A nanobody against a Moraxella helix-turn-helix protein

This site mixes two kinds of chemistry. Greasy methionines and isoleucines lie along a helix, close to charged side chains and to loops with polar backbone. A binder has to cover the first kind without stranding the second away from water and without partners. The target is a helix-turn-helix domain-containing protein from Moraxella, possibly one domain of it. Nothing here is measured: all structures and binding effects are computational predictions.

Target: MVFNAIMRIIMQAMQILRKLKAEYGINPTQVAKRTGITQSTVQRIYTGQTKDCRSSNYHKIKDLYEQTKTPSGN

Starting nanobody: EVQLQASGGGLVQAGGSLRLSCAASGRTFNILIMAWFRQAPGKEREFVTAILWKTGITSYTDSVKGRFTISRDNAKNTVYLEMNSLKPEDTAVYYCATITLDSDLFRDSEKGYNYWGQGTQVTVSS

Numbering is sequential along each chain, rather than by an antibody scheme. At the start, the binder's CDR1 covers target F3, M7, M11 and M14, its CDR2 reaches target N4, M7, I10 and the loop around Q49, and its CDR3 meets target M1 and Q15. Every substitution is in the binder, and each variant is built on and compared with the best so far, the working design.

Variant 1. If the binder undergoes L105→F, D108→S and Y113→T, all in CDR3, its complex is predicted to form less readily. Originally, L105 rests against target Q15 and hydrogen-bonds to it through the backbone, D108 lies against target M1, and Y113 grazes target F3. The variant cannot be placed reliably, so we cannot tell which substitution matters.

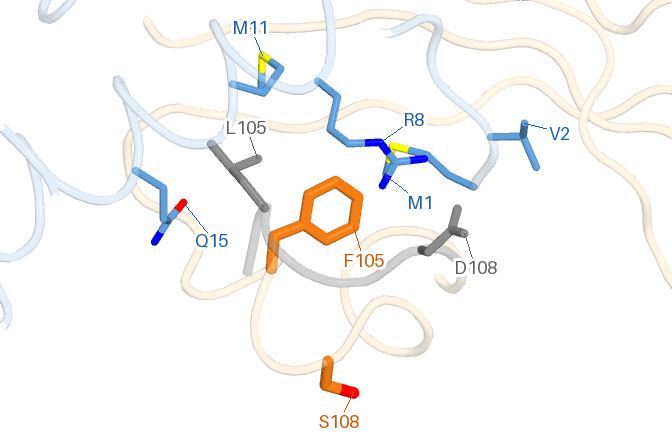
L105→F and D108→S on the earlier pose near target M1, R8 and Q15, with old side chains gray, new ones orange and target residues blue. Dashes in these pictures mark polar contacts in a single prediction; the text counts only contacts that most of the models share.

Variant 2. What F106→E, S109→E and Y113→N produce is weaker predicted binding. Binder F106 had leaned on target Q15, while S109 had no lasting partner. No dependable arrangement emerges, but trading two aromatic rings for polar groups while adding negative charge plausibly costs packing.

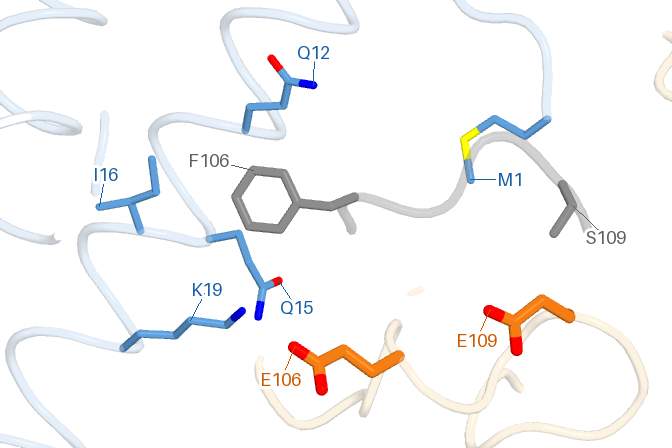
F106→E and S109→E on the earlier pose, near target Q12, Q15 and K19.

Variant 3. The change is T55→Y, S103→R and D108→R, and the predicted verdict is destabilizing for binding. In CDR2, the small T55 had nestled against target Q49, T50 and K51, while the backbone of binder S103 bonded to target Q15. All three replacements are bulkier, so crowding is possible, though the variant's position is too uncertain to show it.

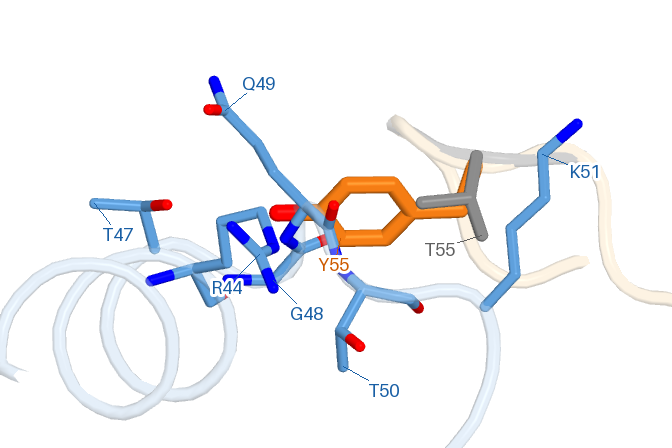
T55→Y on the earlier pose, near target Q49, T50 and K51.

Variant 4. With K54→N, G112→D and Y113→F, the complex is expected to form about as readily. The shorter N54 loses lysine's hydrogen bond to the target T47 backbone. Meanwhile binder F113 settles against target V2 and F3, and D112 brushes that same F3. Loss and gain may cancel, and we keep the starting design.

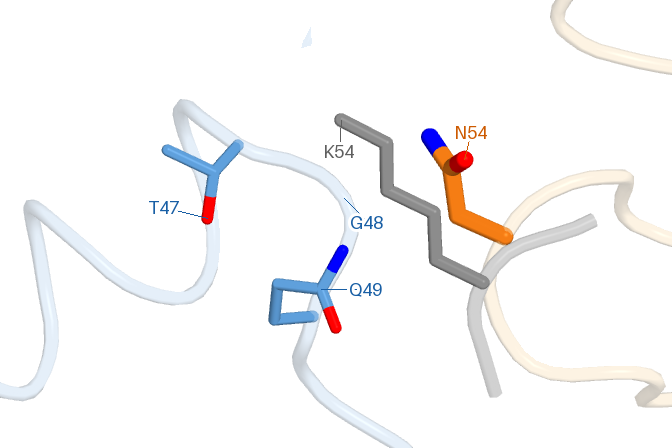
K54→N beside target T47, G48 and Q49.

Variant 5. L32→S, L105→H and F106→Y yield weaker modelled binding. In CDR1, L32 had covered target M14, and the other two had leaned on target Q15. Each replacement is more polar, which may suit these packing roles poorly, but there is no trustworthy geometry to inspect.

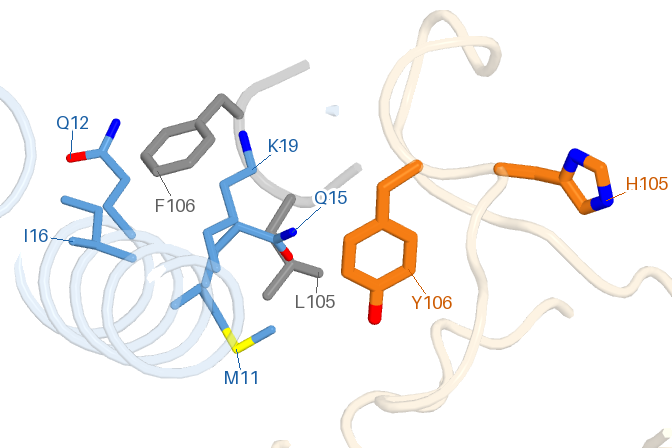
F106→Y and L105→H on the earlier pose, near target M11, Q12 and Q15.

Variant 6. For L32→P, L105→D and D108→N, the computed verdict is destabilizing. The leucines that met target M14 and Q15 are both gone, and proline restricts the CDR1 backbone. Either effect could contribute, although the new contacts remain unresolved.

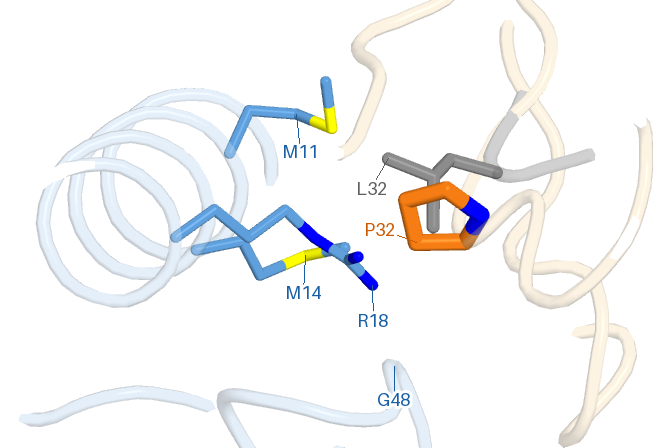
L32→P near target M11, M14 and R18.

Variant 7. If CDR2 takes A50→Q, I57→F and S59→D, the complex should form less readily, by prediction. All three binder positions had touched target M7, and S59 also bonded to the target N4 backbone. Extra bulk and charge around a methionine may be unwelcome, but the variant finds no definite placement.

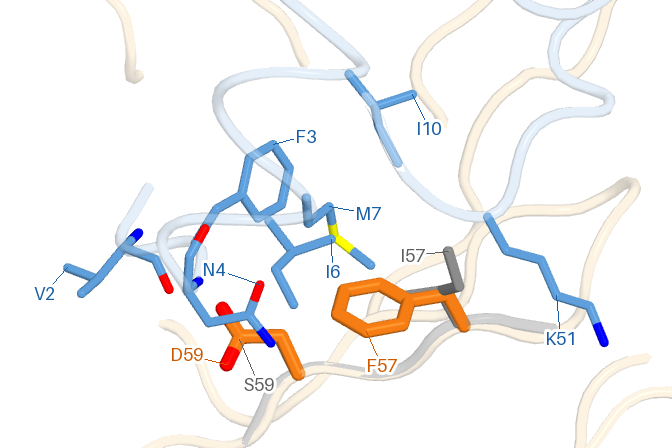
I57→F and S59→D on the earlier pose, near target N4, M7 and K51.

Variant 8. What L32→M, I99→F and Y113→D produce is weaker computed binding. Binder I99 had skimmed target F3 and M11, and Y113 had skimmed that same F3. A larger ring or a carboxylate might fit poorly in this greasy neighborhood; without a credible complex, that stays a guess.

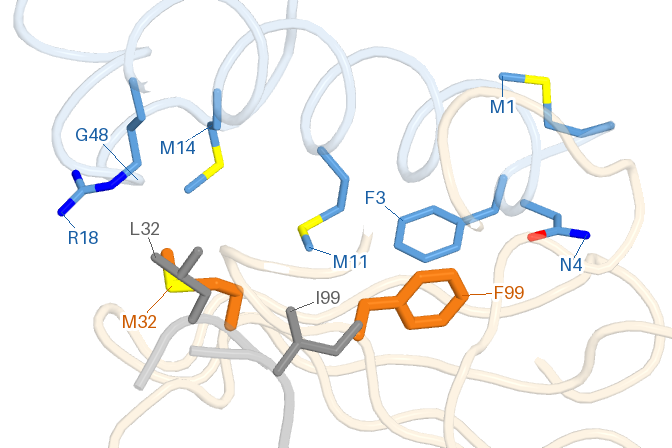
L32→M and I99→F near target F3, M11 and M14.

Variant 9. The single change K54→R is predicted to be neutral for binding. Arginine keeps the hydrogen bond to the target T47 backbone and the contact with target Q49, adding one with G48. Either long, basic side chain seems able to do this job, and K54 stays.

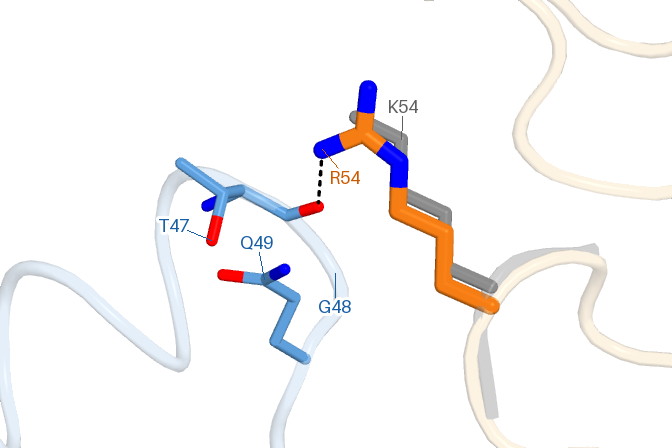
K54→R beside target T47, G48 and Q49.

Variant 10. If the binder undergoes L32→Y, T58→R and Y113→F, its complex is predicted to form more readily. Binder Y32 extends from target M14 to M11 and G48, and F113 lies against target V2 and F3. Binder L101 gains contact with target M14, and D108 bonds to the target F3 backbone, while positions 58 and 59 lose their hydrogen bonds to target N4. Broader hydrophobic coverage may outweigh that loss, though no substitution is isolated. This becomes the working design.

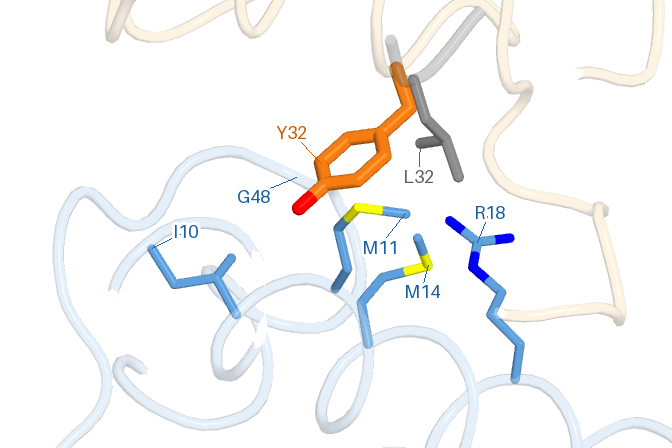
L32→Y near target M11, M14 and G48.

Variant 11. S103→Y alone produces much weaker predicted binding. In the working design this CDR3 serine only grazes target Q15, and with tyrosine the binder has no reliable placement. A light contact evidently need not mean spare room: the loop may require a small residue here.

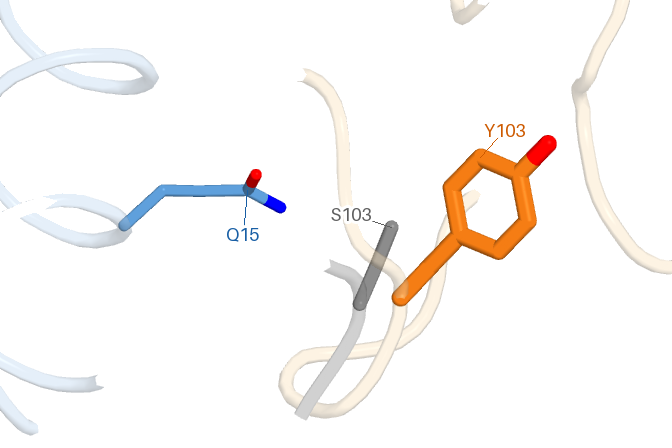
S103→Y beside target Q15.

Variant 12. The change is L101→R, D104→M and F113→L, and the predicted verdict is strongly destabilizing. Binder L101 had rested on target M14 and R18, D104 had brushed target K19, and F113 had covered target V2 and F3. The new arrangement is undetermined, so no one substitution can be blamed.

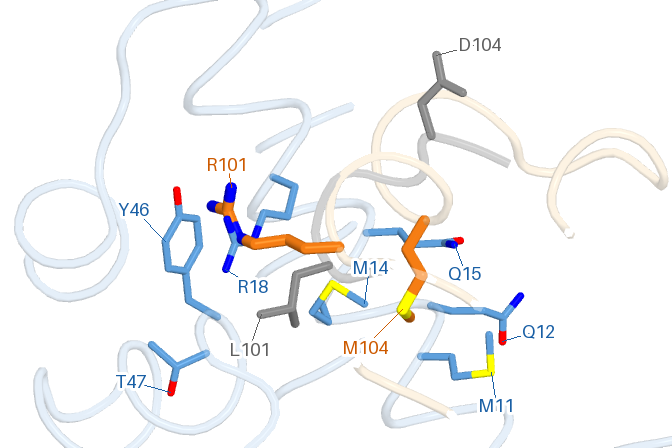
D104→M and L101→R on the earlier pose, near target M14, Q15 and R18.

Variant 13. With Y32→K, I57→L and S59→T, the complex is expected to form far less readily. A charge replaces the ring over target M11 and M14, and two side chains against target M7 change their branching. Either could disturb a close fit, but the model offers no firm contacts to decide.

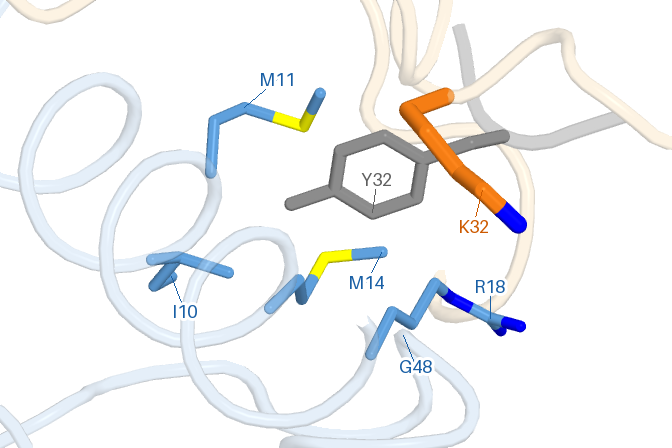
Y32→K near target M11, M14 and G48.

Variant 14. What L52→M produces is tighter predicted binding. In the working design this CDR2 leucine reaches target M7, whereas methionine reaches both M7 and I10. Its longer, flexible chain probably follows the greasy helix face better. Because it comes alone, it earns the credit, and M52 joins the working design.

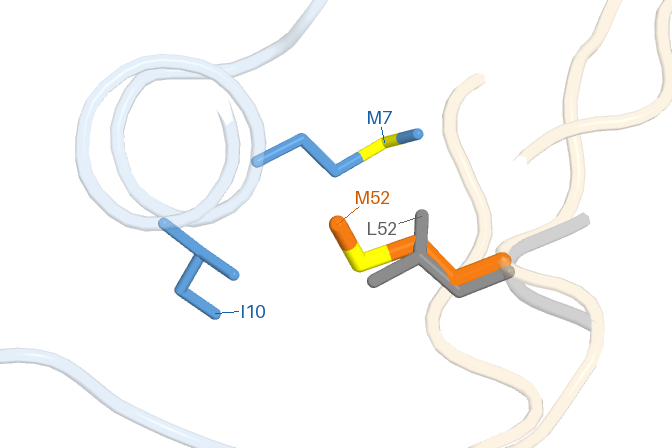
L52→M beside target M7 and I10.

Variant 15. For Y32→L, S59→N and L105→P, the modelled verdict is destabilizing. The binder sits differently: L32 meets target Q15 and R18, away from tyrosine's patch on M11 and M14, and N59 lacks serine's bond to the target V2 backbone. Binder P105 touches target Q15, I16 and K19, and its backbone bond moves from Q15 to Q12. Proline may reshape CDR3, although it is not tested alone.

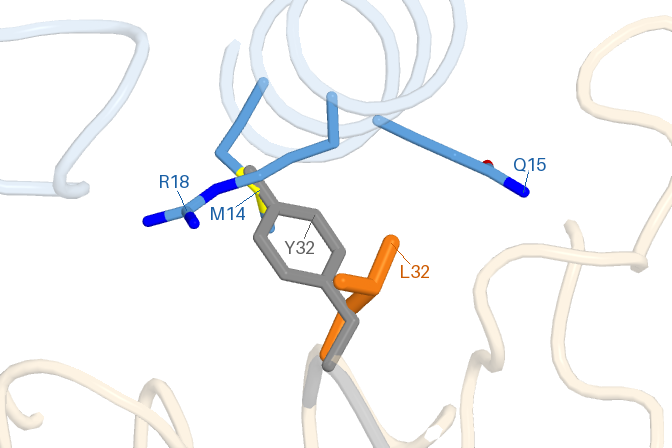
Y32→L near target M14, Q15 and R18, with the old binder laid onto the new pose.

Variant 16. If the binder undergoes Y32→F, its complex is predicted to form about as readily. The ring still covers target M11, M14 and G48, and binder L101 gains a backbone bond to target R18. The hydroxyl appears dispensable, and the working design is unchanged.

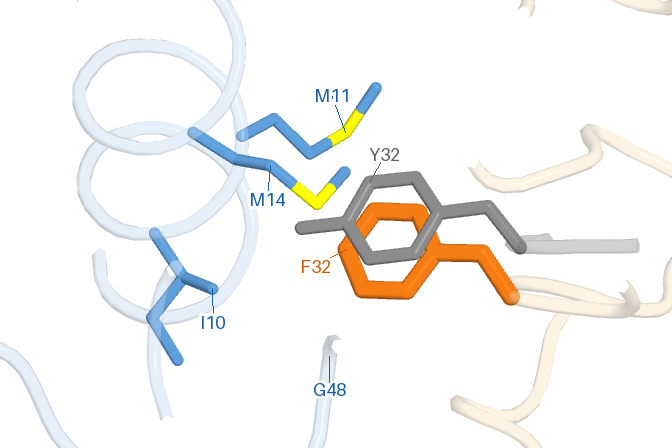
Y32→F near target M11, M14 and G48.

Variant 17. I99→V, D108→R and S109→E yield weaker computed binding, and none of the new residues holds a lasting contact. By this stage binder D108 lies against target M1 and F3, bonds to the backbone of V2 and F3, and forms a salt bridge with target R8. Reversing its charge is a likely cause, since arginine cannot replace those polar interactions. Binder F106 and F113 also lose contacts, though A50 gains one with target F3.

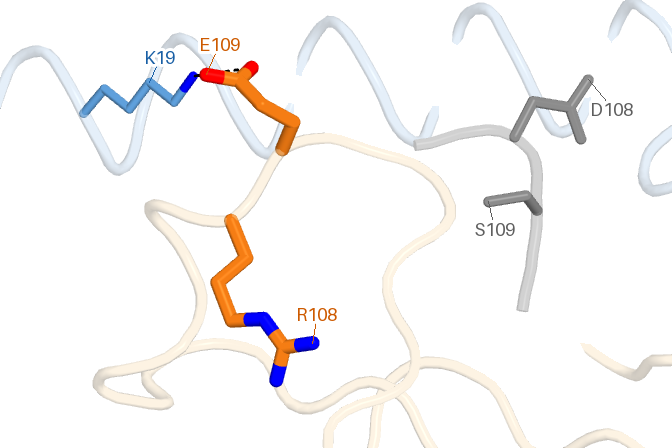
D108→R and S109→E with target K19, the old binder laid onto the new pose.

Variant 18. The change is Y32→L, S59→N and L101→R, and the predicted verdict is strongly stabilizing. Binder L32 covers target M14, and N59 keeps the bond to the target V2 backbone while touching N4. Binder R101 bonds to the target Y46 backbone and, through its own backbone, to target R18. Binder S103 also bonds to that arginine, and F106 gains target M14 while leaving Q12. All three substitutions have appeared in poorer variants, so their value seems to depend on their company. This becomes the working design.

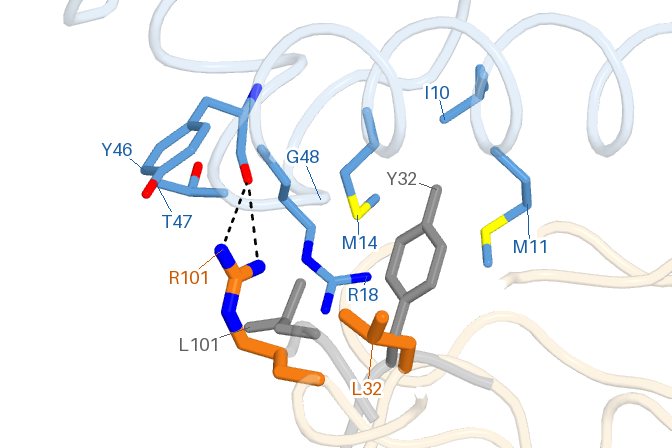
L101→R and Y32→L near target M14, R18 and Y46.

Variant 19. With D108→T, S109→Y and F113→W, the complex is predicted to form far less readily. Binder Y109 gains contacts with target F3, R8 and Q12, and W113 covers target V2 and F3. But T108 retains none of aspartate's interactions, and binder F37, I99 and D104 lose contacts too. Added aromatic surface apparently cannot repay those losses.

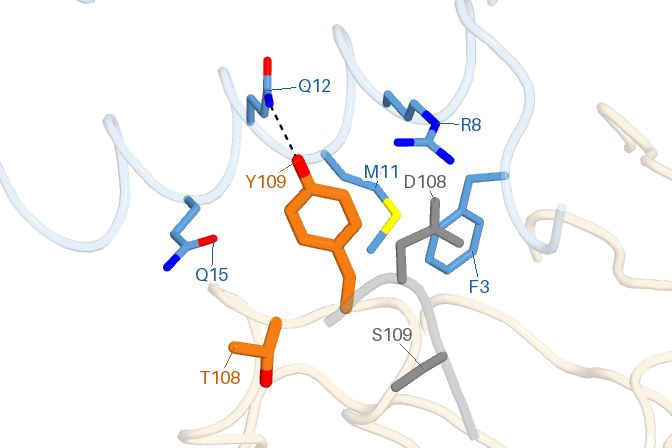
D108→T and S109→Y near target F3, R8 and Q12, with the old binder laid onto the new pose.

The best design overall is variant 18, predicted to bind far better than the start. It carries L52→M, T58→R, S59→N, L101→R and Y113→F, with position 32 back at leucine.

Final nanobody: EVQLQASGGGLVQAGGSLRLSCAASGRTFNILIMAWFRQAPGKEREFVTAIMWKTGIRNYTDSVKGRFTISRDNAKNTVYLEMNSLKPEDTAVYYCATITRDSDLFRDSEKGFNYWGQGTQVTVSS

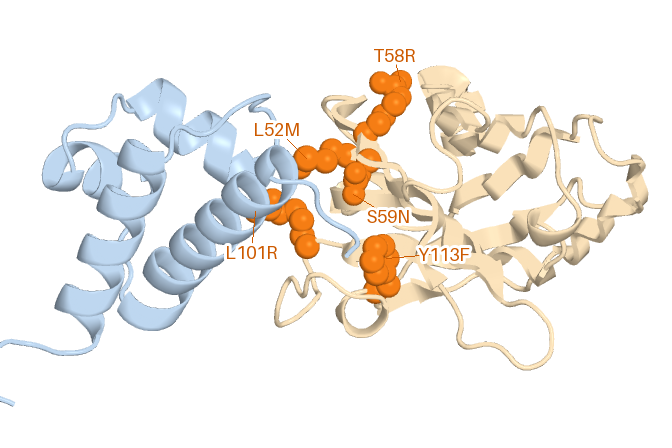
The final complex, with the target pale blue, the binder pale orange and side chains that differ from the start as orange spheres.

So what does this target want? The predictions favor hydrophobic cover over its M7, I10, M11 and M14, supplied by the binder's L32, I33, M52, I57 and F106. Methionine at 52 is the one gain isolated by a single substitution, while position 32 accepts leucine or an aromatic ring depending on context. Target V2 and F3 also take nonpolar partners, including binder F37, F47, I99 and F113.

Around that core, the predictions favor well-placed polar groups: aspartate at binder 108 for target R8 and the N-terminal backbone, lysine or arginine at 54 for the target T47 backbone, and, in the final combination, N59 and R101 for the backbone of target V2 and Y46. The CDR3 backbone also bonds to target Q15 and R18. They argue against tyrosine at binder 103 and, less certainly because the substitutions come in groups, against removing the acid at 108, putting proline at 105, or bringing charge onto the greasy helix face.